The target is the archaeal hydrogenase maturation nickel metallochaperone HypA, possibly a single domain of it: MHEYEVARKIRETIKSDKIGILEIIIQDFINLWFQGKRFTDEDFTKKLMSFAKTYDFGHVIILNGRKQGIAIRFWEKGRQIELKGE

The starting nanobody, numbered sequentially along its chain, is: EVQLVESGGGLVQAGGSLGLSCSASGLTLSDYATGWYRQAPGKQREFVARILSSGSTYYADTVKGRFTISRDNAKNTVYLQMNSLKPEDTAVYYCSSRRYFLPPYWGQGTLVTVSS

Predicted structure:
Amino acid sequence: MHEYEVARKIRETIKSDKIGILEIIIQDFINLWFQGKRFTDEDFTKKLMSFAKTYDFGHVIILNGRKQGIAIRFWEKGRQIELKGE
Amino acid sequence: EVQLVESGGGLVQAGGSLGLSCSASGLTLSDYATGWYRQAPGKQREFVARILSSGSTYYADTVKGRFTISRDNAKNTVYLQMNSLKPEDTAVYYCSSRRYFLPPYWGQGTLVTVSS
């Protein structure tokens, strides 16, 4: 799937949703961009940052208690999102 | 193959409590964003609550403080605890589970009736 199509689907999902947030687990993001390819943690980080900047998403990597990445949270930049919904 | 099965609906008096369950088979709910929606007769389906893969929770303003969503990963089940029920909470409640931007799965729905 082309990068533009991934961005469009993420944006459509965020905009159709009242909360305005989409989480993608790390393995699903790897499968979208790096399936069958070797990559470093730096490659992953650079790809995520470049993608988010190019398509103007807010993003954060969600960590577990051992500081391992488990998901990426995306939202539209400029929206005020209540992030205390736990 | 993939099934979401809601249970726990029924008739309850205003001010009462009711617990809903959404049991999943064919998918692992901790990889999904799973939530509850409701639809009253003649009205649009509305968002009630959602729990993300991370465990973060979100609620509609109309249920905040009264309803609690939770997930038991070992049982592959999502729950909705509904307290201080009002007649306006009467609806068919649907479980829905989505993996990132893929189309969501839906359960069949369970009816909750709150009598005055």
């Amino acid at each position: 799937m082309h990068e533009y199509e991934v961005a469009r689907k993420i944006r459509e999902t965020i905009k159709s949703d009242k909360i305005g947030i989409l989480e993608i687990i790390i393995q699903d993001f790897i499968n979208l961009w790096f399936q069958g390819k070797r990559f470093t943690d730096e490659d992953f980080t650079k790809k995520l940052m470049s993608f988010a900047k190019t398509y103007d998403f807010g993003h954060v990597i969600i960590l577990n208690g051992r500081k391992q990445g488990i998901a990426i949270r995306f939202w539209e930049k400029g929206r005020q999102i209540e992030l205390k919904g736990e | 193959e993939v099934q979401l099965v809601e249970s726990g609906g029924g008739l309850v008096q205003a001010g009462g409590s009711l617990g809903l369950s959404c049991s999943a088979s064919g998918l692992t709910l901790s990889d999904y964003a799973t939530g509850w929606y409701r639809q009253a007769p003649g009205k649009q389906r509305e968002f009630v609550a959602r729990i993300l893969s991370s465990g973060s929770t979100y609620y509609a303003d109309t249920v905040k403080g009264r309803f609690t969503i939770s997930r038991d990963n070992a049982k592959n089940t999502v729950y909705l605890q509904m307290n201080s029920l009002k007649p306006e909470d009467t609806a068919v409640y649907y479980c829905s589970s989505r993996r990132y931007f893929l189309p969501p799965y839906w359960g069949q729905g369970t009816l909750v009736t709150v009598s005055s």

All structures and outcomes here reflect a model's predictions, and none was measured in a laboratory.

The first step makes two mutations in the binder's CDR2, Ser53Thr and Thr57Tyr. Ser53 hydrogen-bonds to target Glu23, while Thr57 pairs backbone to backbone with target Glu86. The combination is predicted to boost binding and becomes the incumbent, the best design so far. Thr53 holds Glu23 and adds a backbone hydrogen bond. Tyr57 shifts the backbone pairing to target Lys84 and rests against Lys84 and Gly85. A flat ring plausibly suits this loop, where glycine leaves the main chain exposed, although this step cannot apportion the credit.

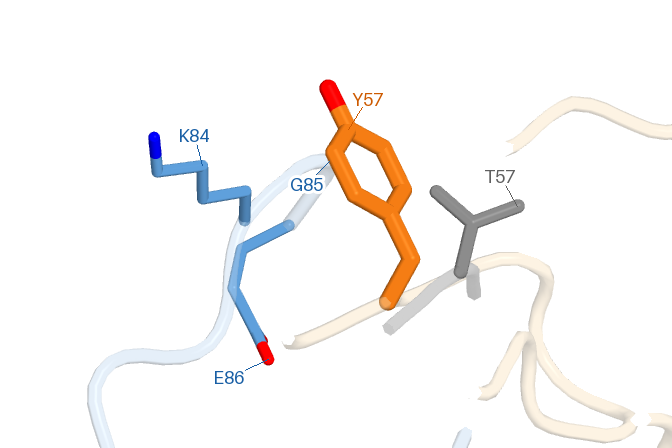
Thr57Tyr beside target Lys84, Gly85 and Glu86, with the old side chain gray, the new one orange and target residues blue. Each close-up shows one of several predicted models, with close polar atoms joined by dashes; a bond that most other predictions lack is treated as absent in the text.

Tyr100Met alters a CDR3 residue that lies against Ile24 on a target strand and Asp28 and Leu32 on a target helix. By the model, the mutant is more likely to bind, and it replaces the incumbent. Met100 touches the same residues, so the contacts alone do not explain the gain. A flexible, nonpolar chain may fit between strand and helix more comfortably than a rigid ring.

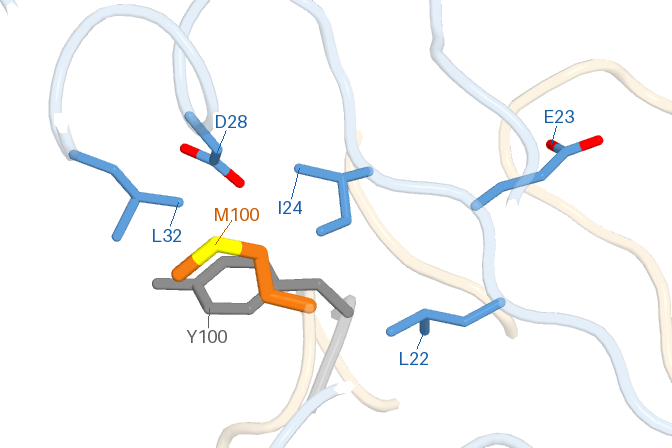
Tyr100Met with target Ile24, Asp28 and Leu32.

Next, Tyr59His in CDR2 is combined with Arg99Asp in CDR3. Tyr59 only grazes target Lys18, whereas Arg99 forms a salt bridge with target Asp28. The pair is predicted to be severely damaging and is discarded. The model cannot place this binder with confidence, so its contacts are unknown. Replacing a salt bridge with two facing negative charges is the likelier cause, but His59 may contribute.

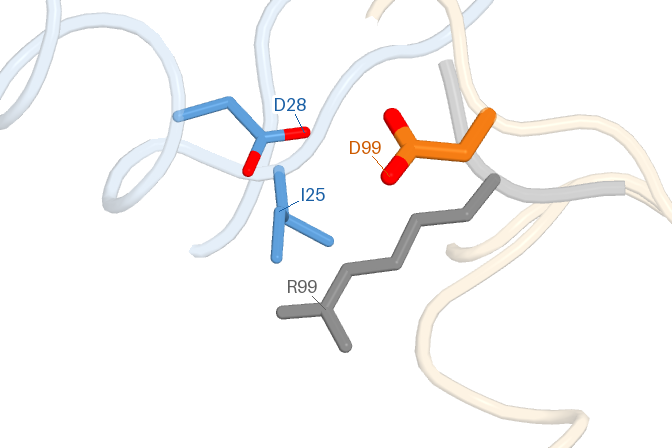
Arg99Asp near target Ile25 and Asp28.

Ala33Asn in CDR1 is then paired with Tyr59Ser. Ala33 has no consistent contact with the target, and Tyr59 has only its glancing one with Lys18. These mutations are predicted to be advantageous, and both enter the incumbent. Asn33 lies against target Glu23 and hydrogen-bonds to its backbone, Ser59 makes no lasting contact, and binder Thr53 engages Glu23 more closely. A small amide is a natural partner for a strand's backbone, but either mutation could be responsible.

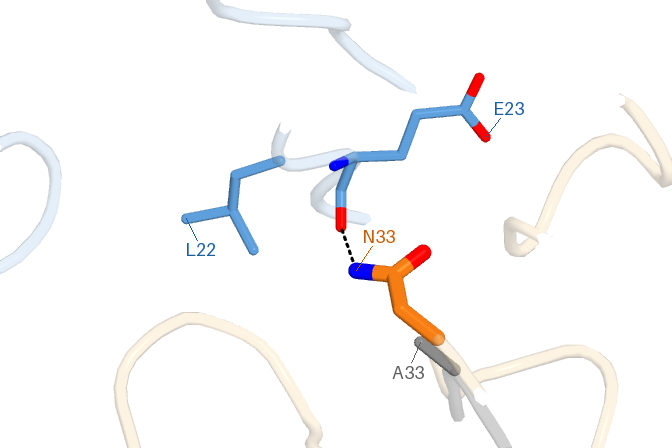
Ala33Asn alongside target Leu22 and Glu23.

The following step introduces Ser30Gln in CDR1 and Thr53Ser. Ser30 just brushes target Ile25, while Thr53 hydrogen-bonds to target Glu23 and touches both Glu23 and Ile25. The changes are predicted to be tolerated, without advantage, and the incumbent stays. Gln30 finds no regular partner. Ser53 loses the packing and the backbone bond but keeps its side-chain bond to Glu23, which suggests that the hydroxyl matters more than threonine's methyl group.

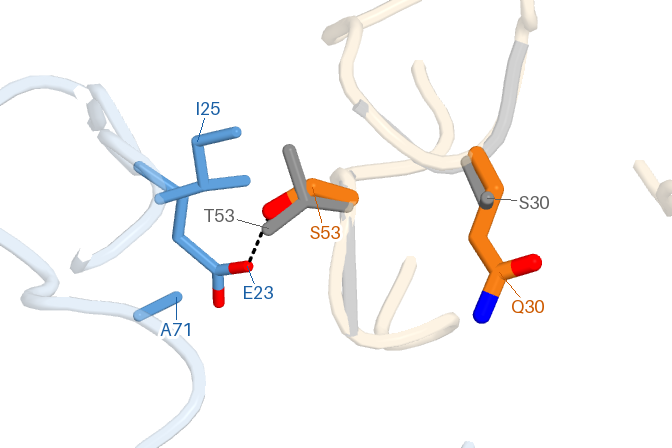
Thr53Ser and Ser30Gln with target Glu23, Ile25 and Ala71.

Tyr57Leu and Tyr58Trp replace adjacent aromatic residues in CDR2. Tyr57 holds the target's Lys84–Gly85 segment, and Tyr58 rests on target Ile19 and Leu83. The resulting design is far less likely to bind, by the model, and is set aside. Leu57 loses its hold on the target, Trp58 sits on target Ile19 and Ile21, and binder Thr53 loses its hydrogen bonds to Glu23. The disturbance thus seems to spread along CDR2, though neither mutation is isolated.

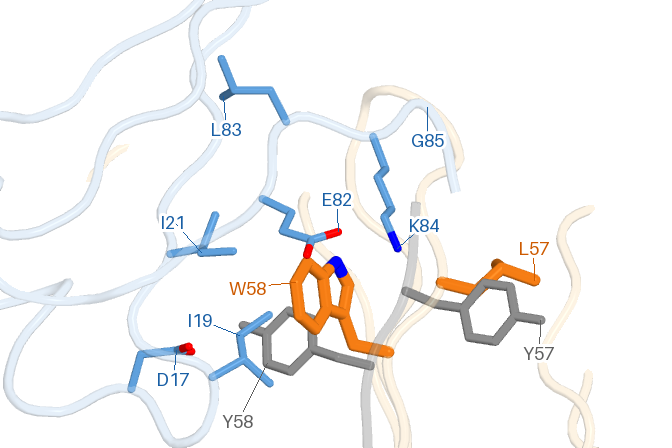
Tyr58Trp and Tyr57Leu among target Ile19, Ile21, Leu83, Lys84 and Gly85.

Two binder serines change in Ser56Asp and Ser59Gly. Ser56 hydrogen-bonds to Arg73 on a target strand, and Ser59 has no stable contact. Together the mutations are predicted to diminish binding sharply, and neither is kept. Aspartate might have been expected to pair with Arg73, but the binder adopts a different pose, with Asp56 against target Ile70 and Gly59 still unengaged. The nearby acidic Glu23 of the target may disfavor another carboxylate, or glycine may loosen the binder's backbone.

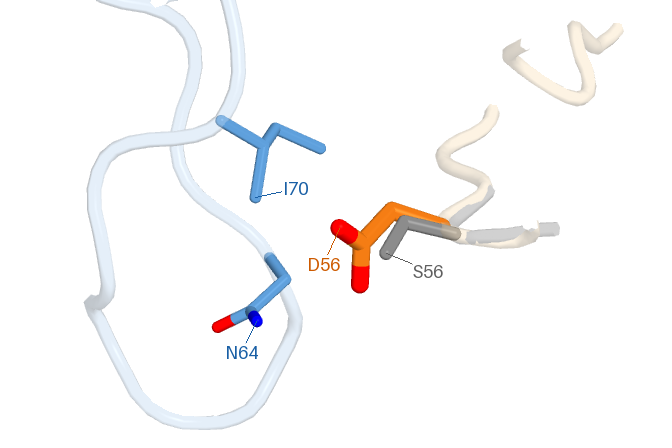
Ser56Asp near target Asn64 and Ile70, with the old binder superimposed on the new pose.

Leu52Arg places a long, charged side chain at a CDR2 position that rests against target Glu23. The model predicts this single mutation to be highly damaging, so Leu52 remains. Arg52 does form a salt bridge with target Asp17 and touches Ile21 and Glu23. However, binder Tyr57 loses both its backbone bond and its packing with target Lys84. Accommodating the arginine probably displaces CDR2, at a cost the new salt bridge cannot repay.

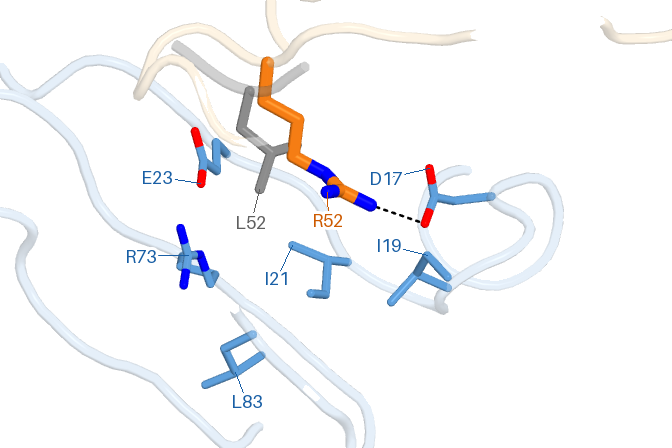
Leu52Arg with target Asp17, Ile21 and Glu23.

Gly55Arg adds the same side chain further along CDR2, where the glycine makes only marginal contact with target Lys84. Predicted binding is essentially unchanged, and the incumbent is retained. Arg55 is equally peripheral and presumably faces solvent. A salt bridge appears between binder framework Arg45 and target Asp17, with no evident benefit.

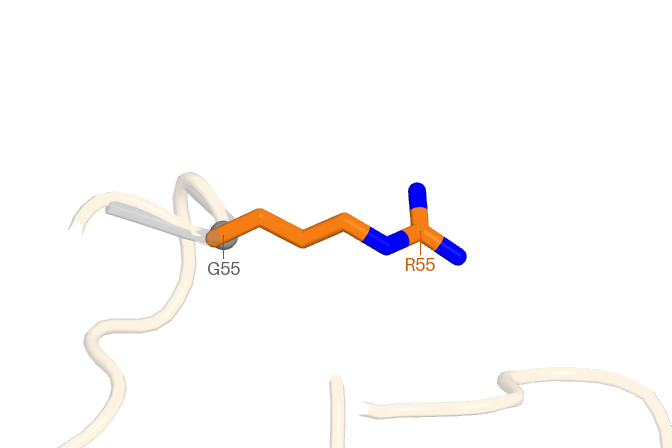
Gly55Arg, with no target residue near enough to be drawn.

Tyr57Gln and Met100Trp are tried together. Tyr57 pairs with target Lys84 and covers it and Gly85, while Met100 contacts target Ile24, Asp28 and Leu32. By the model, this variant is much less likely to bind, and it goes no further. Gln57 preserves the backbone bond but not the packing. Trp100 gives up Leu32 and reaches target Val6 and Ile10, while binder Phe101 loses Ile10. The missing tyrosine ring, a tryptophan that crowds its neighbor, or both could account for the loss.

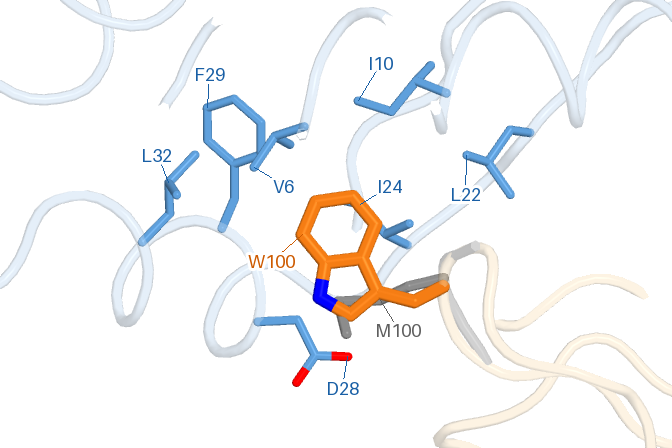
Met100Trp among target Val6, Ile10, Ile24, Asp28 and Leu32.

Tyr57Thr, made alone, restores the starting residue where the tyrosine lies along target Lys84 and Gly85. The reversion is predicted to diminish binding greatly and is rejected. Thr57 scarcely reaches either residue, the backbone bond to Lys84 is gone, and binder Thr53 no longer presses against Glu23. This isolates the value of Tyr57 in the incumbent, where its ring appears to secure CDR2 against the target's C-terminal loop.

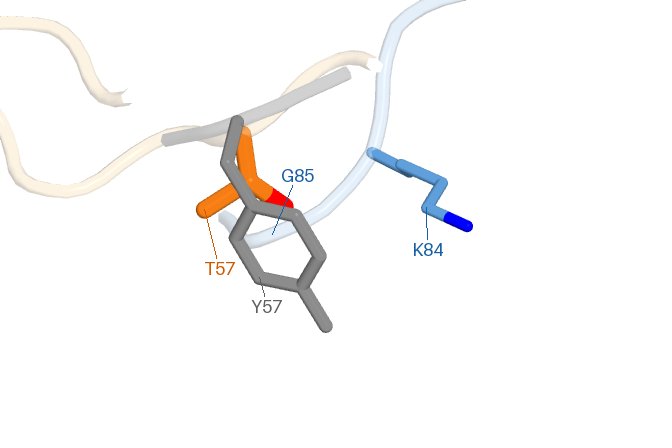
Tyr57Thr beside target Lys84 and Gly85.

The next mutations are Leu52Gly, at the binder residue leaning on target Glu23, and Ser56Arg, at the one hydrogen-bonded to target Arg73. Their joint effect is predicted to be very damaging, and the incumbent stands. Gly52 has almost no contact with Glu23. Arg56 hydrogen-bonds to the backbone of target Leu83 but brings its positive charge close to Arg73. Lost packing and charge repulsion are both plausible causes.

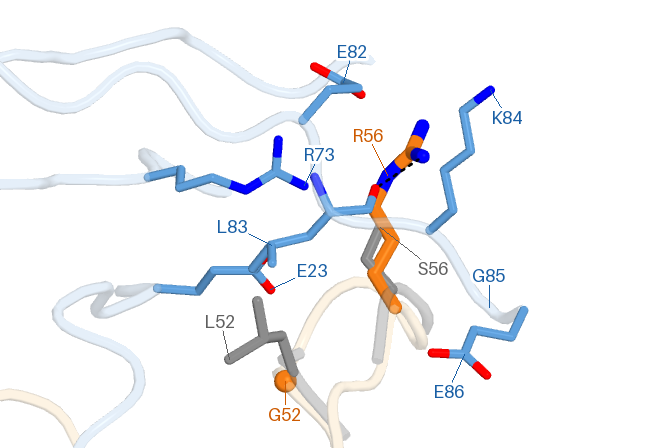
Ser56Arg and Leu52Gly with target Glu23, Arg73 and Leu83.

Asn33Leu is combined with the reversion Met100Tyr. Asn33 bonds to the backbone of target Glu23, and Met100 sits against target Ile24, Asp28 and Leu32. The model rates the design far less likely to bind, and it is dropped. Leu33 touches target Leu22 and Glu23, but its side chain cannot hydrogen-bond, while Tyr100 has the same partners as methionine. Tyrosine was already the poorer residue at position 100, so the loss cannot be assigned to Leu33 alone.

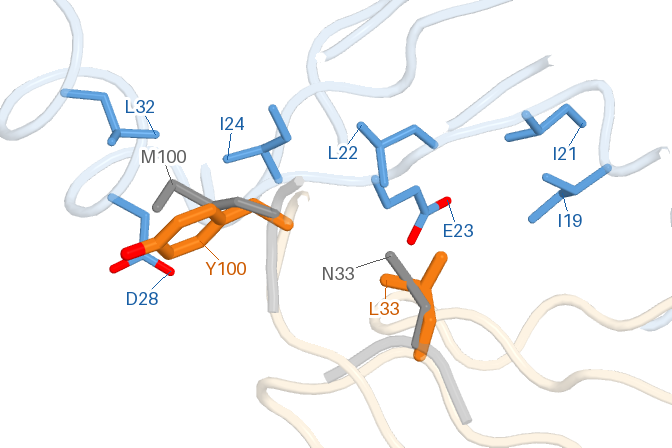
Met100Tyr and Asn33Leu with target Leu22, Glu23, Ile24, Asp28 and Leu32.

Thr53Leu removes the binder hydroxyl that bonds to target Glu23, from a residue that also touches Ile25. It is predicted to diminish binding and is not adopted. Leu53 keeps the backbone bond and extends its packing to target Ile24, but the side-chain hydrogen bond disappears. Since serine was tolerated here, a small polar partner for the glutamate seems more valuable than added hydrophobic surface.

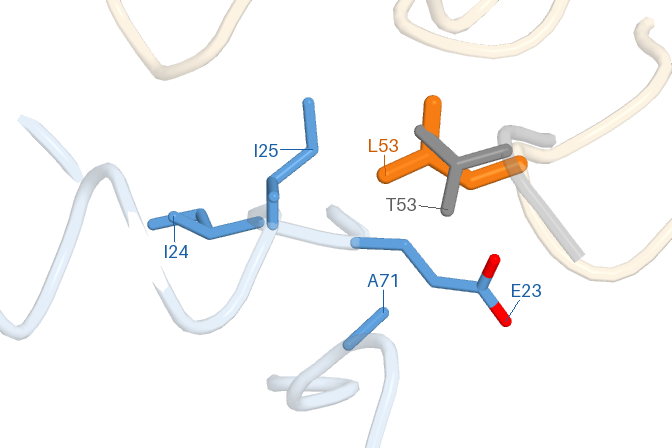
Thr53Leu against target Glu23, Ile24 and Ile25.

Arg50Ile and Leu52Trp both make CDR2 more hydrophobic. Arg50 forms a salt bridge with target Asp17, and Leu52 contacts target Glu23. A steep fall in binding is predicted, and both mutations are discarded. Ile50 meets target Ile19, and Trp52 spreads across Ile19, Ile21, Glu23 and Leu83. The salt bridge is lost, however, as are binder Thr53's hydrogen bonds to Glu23. The wider nonpolar contact apparently cannot replace these polar anchors.

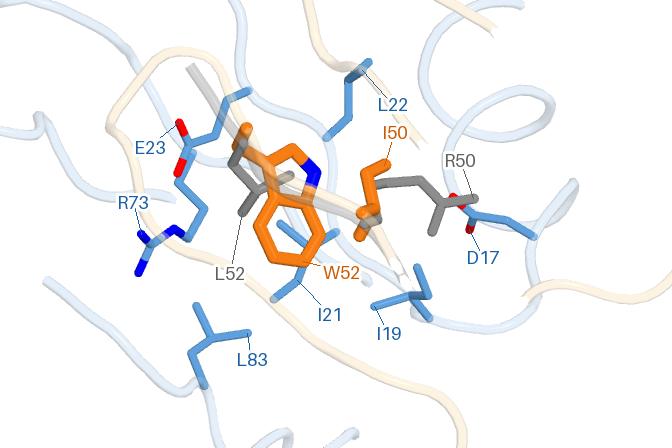
Leu52Trp and Arg50Ile with target Asp17, Ile19, Ile21, Glu23 and Leu83.

Phe101Leu shrinks a CDR3 side chain that nestles among target Met1 and the helical residues Lys9, Ile10 and Leu32. This mutation is predicted to be strongly damaging, so Phe101 is kept. Leu101 reaches only target Met1 and Val6, and new hydrogen bonds from binder Tyr37 and Tyr58 do not compensate. Leucine is probably too small to span this largely nonpolar site as the ring does.

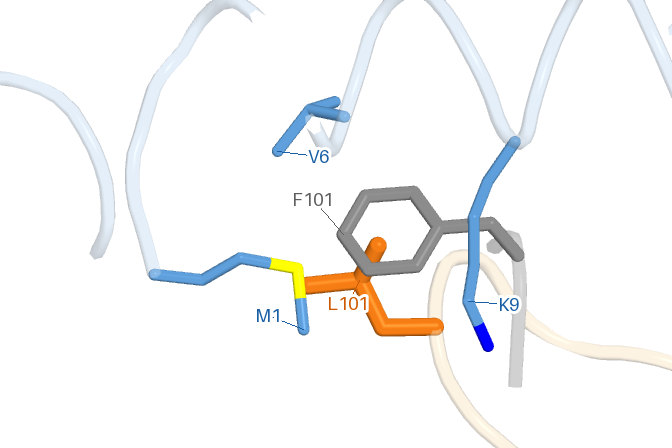
Phe101Leu near target Met1, Val6 and Lys9, with the old binder superimposed on the new pose.

Asn33Ser shortens the CDR1 residue that lies against target Glu23 and bonds to its backbone. The substitution is predicted to be tolerated but no better, and the incumbent keeps Asn33. Ser33 makes no persistent contact, while binder Leu52 and Ser56 now touch target Leu83 and binder Tyr58 bonds to target Asp17. The asparagine's hydrogen bond therefore seems dispensable, perhaps because these contacts offset its loss.

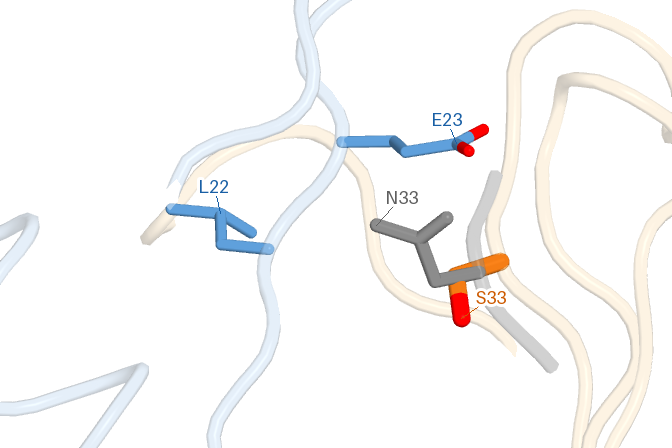
Asn33Ser alongside target Leu22 and Glu23.

The best design overall is the incumbent from the fourth step, carrying Ala33Asn, Ser53Thr, Thr57Tyr, Tyr59Ser and Tyr100Met. By the model, it is far more likely to bind than the starting nanobody, and its interface is predicted with confidence.

Its sequence is: EVQLVESGGGLVQAGGSLGLSCSASGLTLSDYNTGWYRQAPGKQREFVARILTSGSYYSADTVKGRFTISRDNAKNTVYLQMNSLKPEDTAVYYCSSRRMFLPPYWGQGTLVTVSS

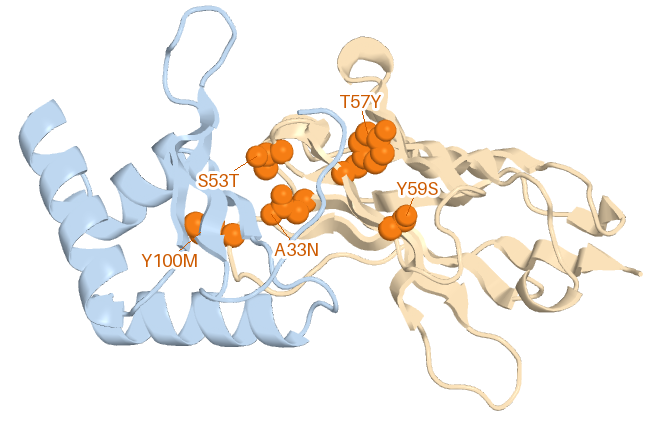
The final complex, with the target pale blue, the binder pale orange and side chains that differ from the start as orange spheres.

Against HypA, the predictions favor a binder that grips the strand around target Glu23 and is anchored on either side. In CDR3, they favor phenylalanine at 101, among target Met1, Lys9, Ile10 and Leu32, and a flexible methionine at 100, between Ile24 and Leu32. In CDR2, they favor tyrosine at 57 along target Lys84 and Gly85, a small hydroxyl-bearing residue at 53 beside the hydrogen-bonding Ser54, and a medium-sized nonpolar residue such as leucine at 52. Binder Arg50, Arg99 and Ser56, facing target Asp17, Asp28 and Arg73 respectively, also seem worth preserving, as does Tyr58, although each was changed only in combination. Binder position 33 accepts asparagine or serine, and the peripheral positions 30 and 55 offer some freedom. The predictions argue against shrinking the rings at 57 and 101, removing the hydroxyl at 53 or putting arginine at 52. More tentatively, they disfavor like charges across the interface and bulky replacements that gain contacts of their own while dislodging their neighbors.